Biochemist: The target is a transcriptional regulator from Rhodospirillales, possibly just one domain of it: MTSFHLITDDELARFSAVLRENGWGEEAFELQDEELDQAQAEVENCTGQVGIRNLVTQAVEVYRLGPGWEWVADFSRDLSNGKFGQPPGTTPRI

The starting binder is a nanobody: QVQLVESGGGLVQAGGSLRLSCAASGFTESPTLMWWYRQAPGKEREWVAAIAVKSGGFWYADSVKGRFTISRDNAKNTVYLQMNSLKPEDTAVYYCNVLELVSKLRYDNYWGQGTQVTVSA

The predicted pose of the binder on its target:
């Protein structure tokens, strides 16, 4: 069972795919969604947010959720631009 | 009860080596990610090295690349930091930090009490 209220299983699957495409494992990231109250939702023009933390570098970004927002795409762009640091090293093959 | 036991710190001359250990016990599930951090007097705590328990993926801070090696022994739930070519600027308290998965993409973390490393000129 997911522990998320605003993020769907399909979105989580896409998030995992973005990580793999960029050389990351899920173990390096923590996510937390949060529904905004109505006053905040009107100010922020969104219904909720998701915080994403890289557990290795402690880099954090917050993305808007709701109609007109594409948080997985926003995350993918930031990840590929290096906002969360470098993916893990591996032992060279001989 | 979750316990992290750090060892291997001490006094060493510049150019020397030390091996730190962090033995983890009392978890209900296997740890997912294990780190070494350090904090010098008057400075903020900084990340040093990390290892992913399952994949073996690793990361190093630029200041220690080529000198430090992180490794693990999964049978003992122990992570090591081999520190070679030590410099006075490596002087710090070294902390072990361990993550345990509690739900999808959510973790609890645990910290050791630290072990002192002192590198004399």
């Amino acid at each position: 069972m997911t522990s998320f209220h605003l993020i769907t299983d399909d979105e989580l699957a896409r998030f995992s795919a973005v990580l793999r495409e960029n050389g990351w494992g899920e173990e390096a990231f923590e996510l937390q969604d949060e529904e905004l109250d109505q006053a905040q939702a009107e100010v922020e023009n969104c219904t909720g947010q998701v915080g994403i933390r890289n557990l290795v570098t402690q880099a954090v970004e917050v993305y808007r959720l709701g109609p007109g927002w594409e948080w997985v795409a926003d995350f993918s762009r930031d990840l590929s631009n290096g906002k969360f640091g470098q993916p893990p090293g591996t032992t060279p093959r001989i | 009860q979750v316990q992290l036991v750090e060892s291997g710190g001490g006094l060493v001359q510049a150019g020397g080596s030390l091996r730190l250990s962090c033995a983890a016990s009392g978890f209900t599930e296997s740890p997912t990610l294990m780190w070494w951090y350090r904090q010098a007097p008057g400075k903020e705590r900084e990340w040093v090295a990390a290892i992913a328990v399952k994949s073996g993926g690793f990361w190093y801070a630029d200041s220690v690349k080529g000198r430090f090696t992180i490794s693990r022994d999964n049978a003992k739930n122990t992570v090591y930091l081999q520190m070679n070519s030590l410099k006075p600027e490596d002087t710090a308290v070294y902390y072990c930090n361990v993550l345990e998965l509690v739900s999808k993409l959510r973790y609890d973390n645990y910290w050791g009490q630290g072990t002192q490393v002192t590198v004399s000129a």

Numbering is sequential along each chain rather than by an antibody scheme. How does the binder sit?

Structural biologist: Every structure and binding outcome here is a prediction, with no experimental affinity data behind it. In CDR3, L105 lies against target F15, E26 and L31, and Y107 against target E27, E30 and L55. In CDR2, F58 and W59 meet the target loop running from Q86 to T90. CDR1's W35 and framework W47 rest on target V56, while framework Y37 hydrogen-bonds to target Q58.

Biochemist: The first trial is F58Y. Binder F58 rests on target G89 and T90, with a backbone hydrogen bond to G89. Does the edit weaken the interaction?

Structural biologist: No, the predicted interaction is essentially unaffected. Tyrosine keeps those contacts, reaches target T91 and hydrogen-bonds to the T90 backbone. Binder S55 also bonds to target E27. The shared ring probably does most of the work, and the starting design stays.

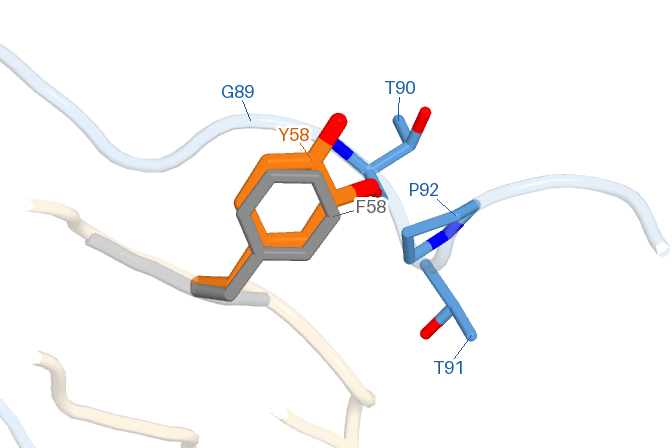
F58Y beside target G89, T90, T91 and P92, with the old side chain gray, the new one orange and target residues blue. Dashes in these pictures mark polar contacts in a single prediction; the text counts only contacts that most of the models share.

Biochemist: Next come F58H and W59F. Binder W59 touches target W24, V56, P87 and P88 and hydrogen-bonds to the Q86 backbone. Help, hindrance or neither?

Structural biologist: A predicted hindrance, with no reliable pose, so both are dropped. Phenylalanine lacks tryptophan's breadth and hydrogen-bond donor, which may matter, but the more polar histidine could share the blame.

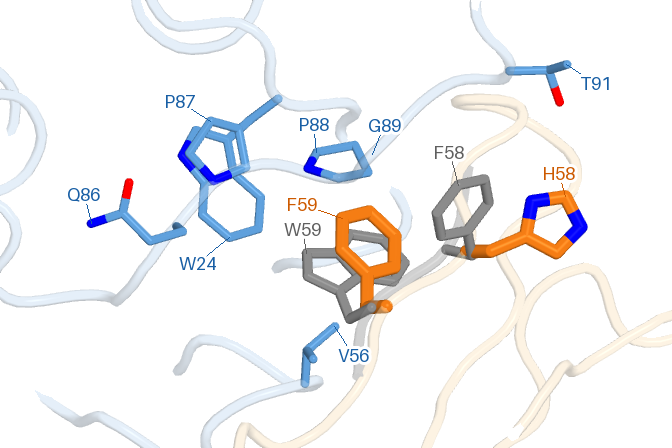
F58H and W59F superposed on the earlier pose, near target W24, V56 and Q86 to G89.

Biochemist: Take P31I, L105F and R106S. Binder P31 has no steady contact, R106 rests on target Q32, and L105 touches target F15, E26 and L31, pairing backbones with L31. What happens to complex formation?

Structural biologist: It is predicted to be favoured, making this the best design so far. F105 keeps leucine's contacts and adds target L12, L19 and F29. I31 stays off the target, S106 only grazes target E30, and Y107 loses its backbone bond to E30. The larger ring plausibly fills this hydrophobic pocket better, though no edit is isolated.

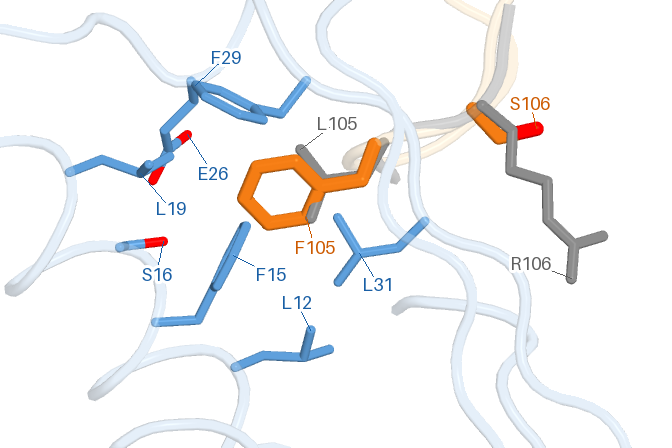
L105F and R106S with target L12, F15, L19, F29 and L31.

Biochemist: Now T32N, L33G and F105Y. Binder T32 and L33 lean on target E27, and F105 occupies that pocket. Does the variant retain, exceed or fall short of the best design so far?

Structural biologist: It falls short in predicted binding and is set aside. Y105 hydrogen-bonds to target S16 and N32 to the target E27 backbone, but G33 loses contact. The pose shifts, and Y107 loses its hold on target E26, E27 and F29. The new bonds apparently don't make up for the losses.

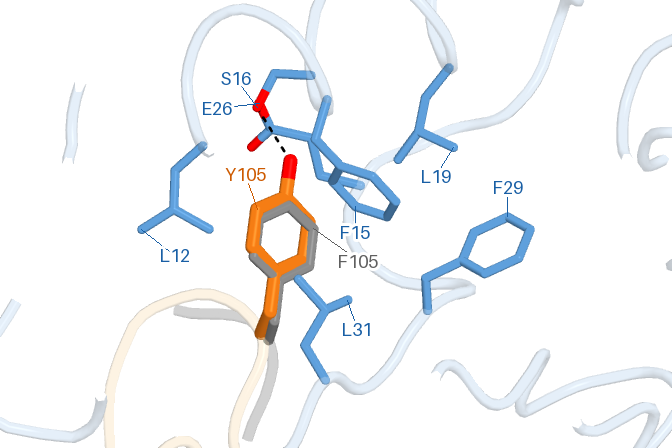
F105Y among target L12, F15, S16, L19 and L31.

Biochemist: Binder L99 touches target L55, K104 forms a salt bridge with target E26, and S106 grazes target E30. How does L99A with K104L and S106R stack up?

Structural biologist: Ahead in the predictions, so all three carry forward. A99 loses contact, L104 brushes target F4 and L12, and the restored R106 brushes several residues, including target Q32. Binder L33 now meets target L55 and V56, and Y107 regains its backbone bond to target E30 while losing one to F29. The salt bridge seems dispensable, perhaps because water competes for exposed charges.

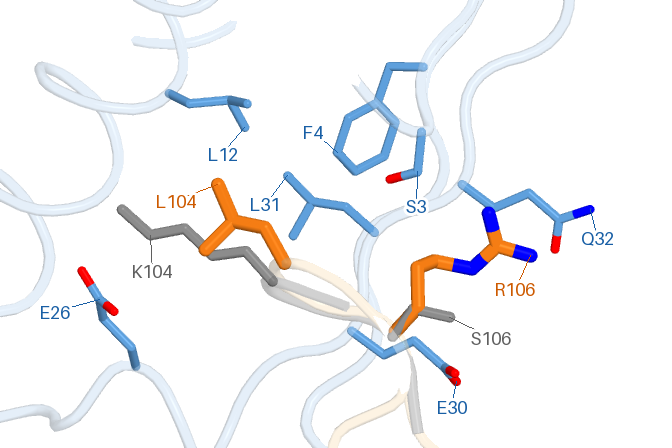
K104L and S106R near target F4, L12, E26, E30 and Q32.

Biochemist: Binder G57 skims target P88, and F105 sits against target L12, F15, E26 and L31. Do G57A and F105I weaken the interaction?

Structural biologist: Yes, the predicted interaction is far weaker, with no dependable pose, and neither is kept. Isoleucine branches close to the backbone and may fit the pocket poorly, or alanine may strain a turn that suits glycine.

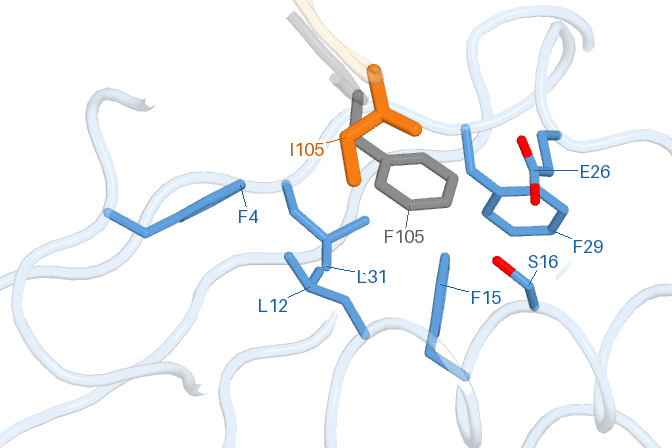
F105I with target F4, L12, F15, F29 and L31.

Biochemist: Consider F58Q, F105H and Y107H. Binder F58 lies along target G89 to T91 and F105 is in its pocket. Y107 touches target E27, E30 and L55 and hydrogen-bonds to E26 and E30. Your verdict?

Structural biologist: A large predicted hindrance, so they are discarded. No convincing pose emerges. Three big rings give way to smaller, more polar groups, probably sacrificing much hydrophobic contact.

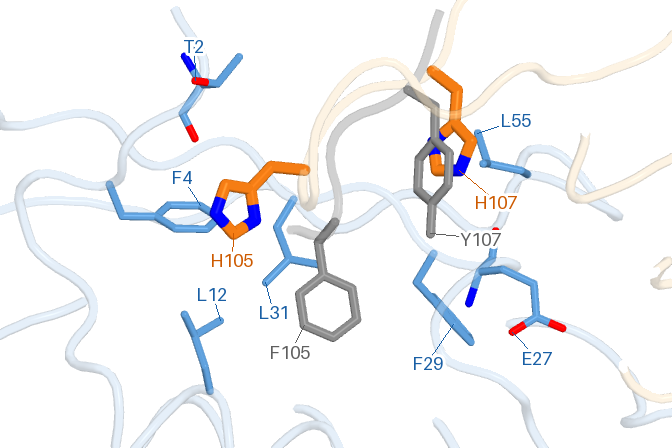
F105H and Y107H near target L12, E27, F29, L31 and L55.

Biochemist: Binder D108, in CDR3, has no steady target contact. What does D108R do to complex formation?

Structural biologist: It is predicted to favour it, giving a new best design so far. R108 makes no steady contact either. Binder W47 gains target T57 while W59 loses target P87, which hardly explains the result. The target is acidic, so reversing a negative charge may help at a distance.

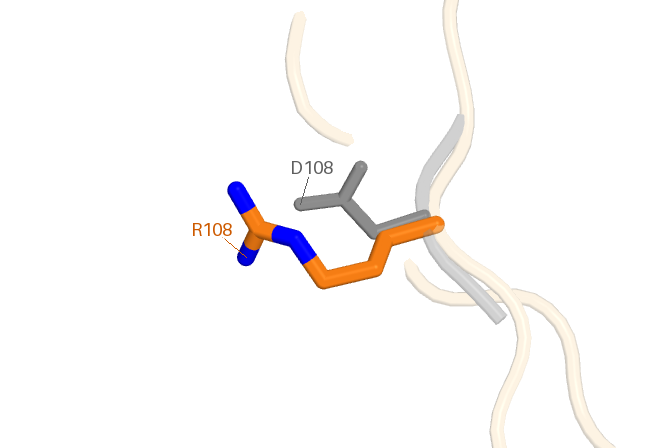
D108R, with no target residue close enough to draw.

Biochemist: Next are W59F, F105W and Y107M. Binder W59 spans target W24, A28, V56 and P88 and bonds to Q86, while F105 and Y107 sit as before. Is binding retained, exceeded or reduced?

Structural biologist: Predicted binding falls far short, without a trustworthy pose, and none is kept. Tryptophan may overfill the pocket, while the other edits remove side-chain hydrogen-bond donors. Hydrophobicity alone appears insufficient.

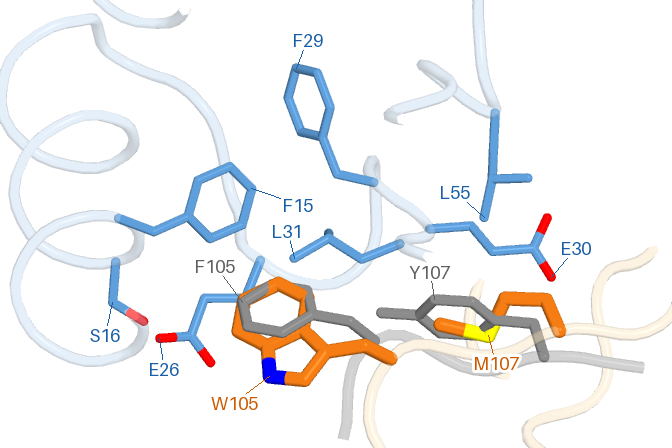
F105W and Y107M near target F15, E26, E30, L31 and L55.

Biochemist: Binder L33 touches target E27 and L55, W35 covers target L55 and V56, and F58 meets target G89 and T90. How does L33T with W35E and F58R compare?

Structural biologist: Far behind in the predictions, with no settled pose, so nothing changes. Glutamate would put a charge against the hydrophobic target L55 and V56, a likely cost, although the other edits also remove nonpolar surface.

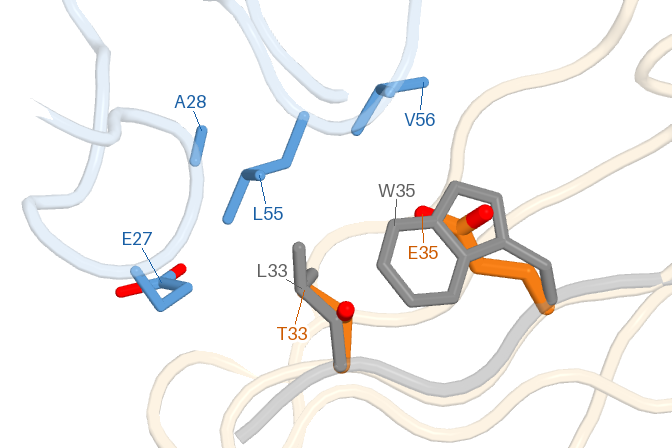
L33T and W35E superposed on the earlier pose, with target E27, A28, L55 and V56.

Biochemist: Binder T32, G56 and S103 only graze target E27, G89 and S3, respectively. Do T32A, G56D and S103D weaken the interaction?

Structural biologist: Yes, they are predicted to weaken it and are dropped. Their contacts stay marginal, with D103 also brushing target T2, and W59 even regains target P87. Contacts explain little, but two extra negative charges may be unwelcome near an acidic target.

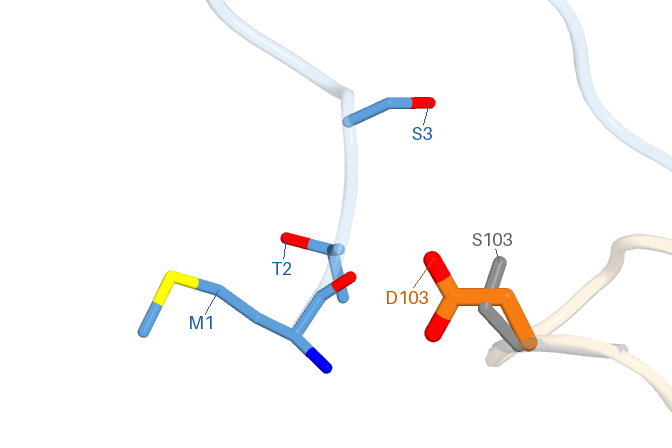
S103D beside target M1, T2 and S3.

Biochemist: What about L33F, F105Q and R106S? Binder L33 rests on target E27 and L55, F105 holds the pocket, and R106 now hydrogen-bonds to target Q32. Help, hindrance or neither?

Structural biologist: A large predicted hindrance, with no credible pose, and none carries forward. Serine at 106 appeared in an earlier improvement, so I suspect the polar glutamine in the hydrophobic pocket, or the bulkier F33.

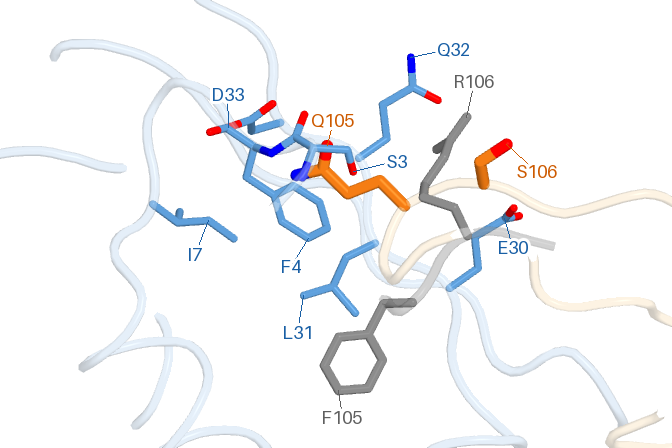
F105Q and R106S superposed on the earlier pose, near target F4, I7, E30, L31 and Q32.

Biochemist: Then come A52K, S55N and F105T. Binder A52 sits against target E27, S55 skims it, and F105 touches target L12, F15, E26 and L31. How does complex formation fare?

Structural biologist: It is predicted to be strongly disfavoured, with no reliable pose, so these are left behind. Threonine probably underfills the pocket, and lysine may not fit where alanine did, despite the neighbouring negative charge.

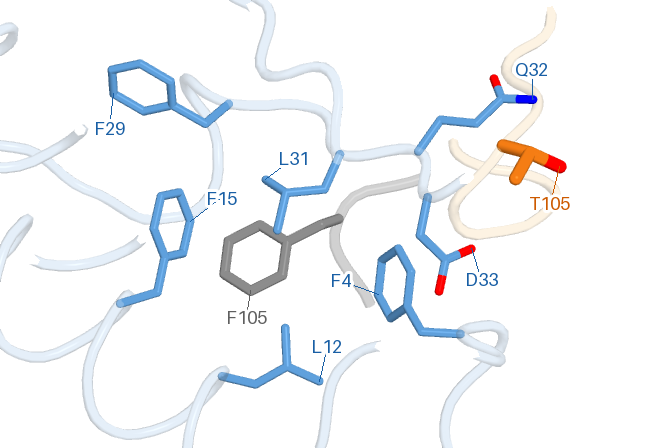
F105T superposed on the earlier pose, with target F4, L12, F15, F29 and L31.

Biochemist: Binder T32 brushes target E27, L33 touches target E27 and L55, and G57 skims target P88 and G89. With T32N, L33H and G57W, is binding retained, exceeded or reduced?

Structural biologist: Predicted binding falls short, and the variant is not kept. The binder sits differently, with N32 off the target, H33 on target L55 and W57 on target E27. Tryptophan may be too bulky for glycine's old spot, though its effect isn't isolated.

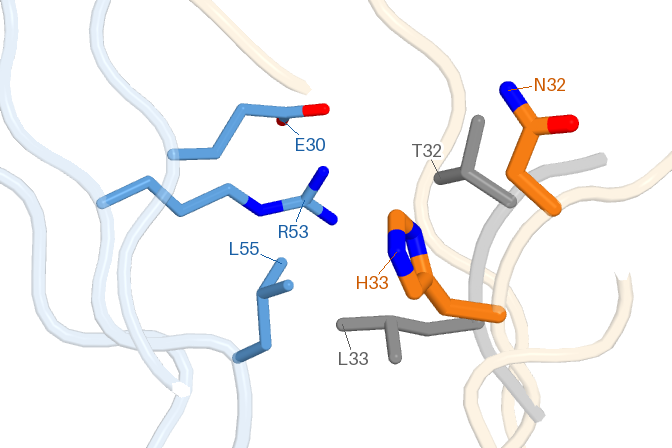
T32N and L33H near target E30, R53 and L55, with the earlier binder superposed on the variant's pose.

Biochemist: Now L33V and F58I. Binder L33 spans target E27 and L55, and F58 rests on target G89 and T90, pairing backbones with G89. How does this stack up?

Structural biologist: Behind in the predictions, so neither stays. In a different pose, V33 keeps only target L55 and I58 has no steady contact. These branched side chains may lack leucine's reach and the ring's flat face.

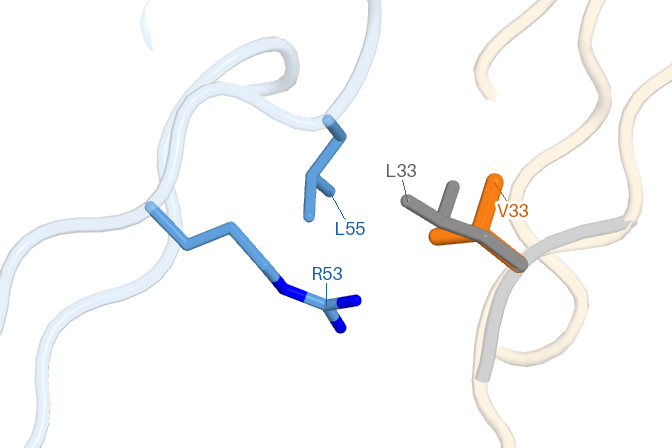
L33V near target R53 and L55, with the earlier binder superposed on the variant's pose.

Biochemist: Binder S30 in CDR1 and L101 in CDR3 have no steady target contacts. Do S30N and L101K weaken the interaction?

Structural biologist: No, the predicted interaction tightens, and both are kept. Neither new residue makes steady contact, and W59 regaining target P87 explains little. Added positive charge may again suit the target, though asparagine could contribute.

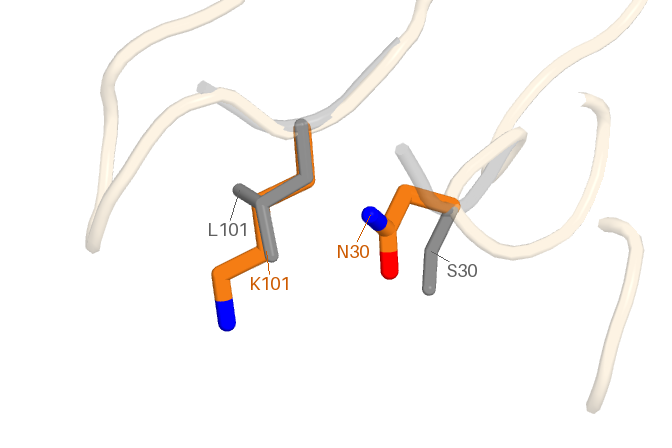
S30N and L101K, with no target residue close enough to draw.

Biochemist: Which design is best overall?

Structural biologist: That one, with a confident modelled interface and predicted binding far better than at the start. It carries S30N, P31I, L99A, L101K, K104L, L105F and D108R.

Its sequence is: QVQLVESGGGLVQAGGSLRLSCAASGFTENITLMWWYRQAPGKEREWVAAIAVKSGGFWYADSVKGRFTISRDNAKNTVYLQMNSLKPEDTAVYYCNVAEKVSLFRYRNYWGQGTQVTVSA

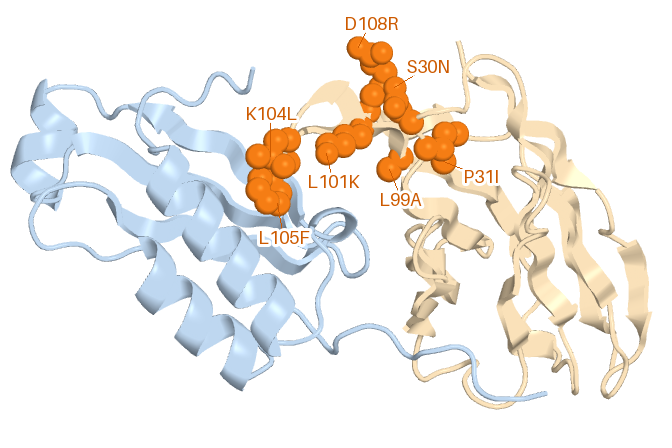
The whole final complex, with the target pale blue, the binder pale orange and side chains that differ from the start as orange spheres.

Biochemist: So what does this target want from a binder?

Structural biologist: The predictions favour an interface built on aromatic side chains. Binder F105 fills the pocket of target L12, F15, L19 and L31, while Y107 combines packing with hydrogen bonds to target E26 and E30. W59 and either phenylalanine or tyrosine at 58 hold the target loop from Q86 to T91. L33, W35 and W47 cover target L55 to T57, Y37 bonds to target Q58, and small alanines at 50 and 52 fit against target V56 and E27.

At the edges, the predictions lean towards positive charge, as at binder 108 and perhaps 101, and away from added acids. They argue against trading the central rings for polar or branched side chains, or replacing binder L33, G57 or F105, though those warnings all come from combined edits.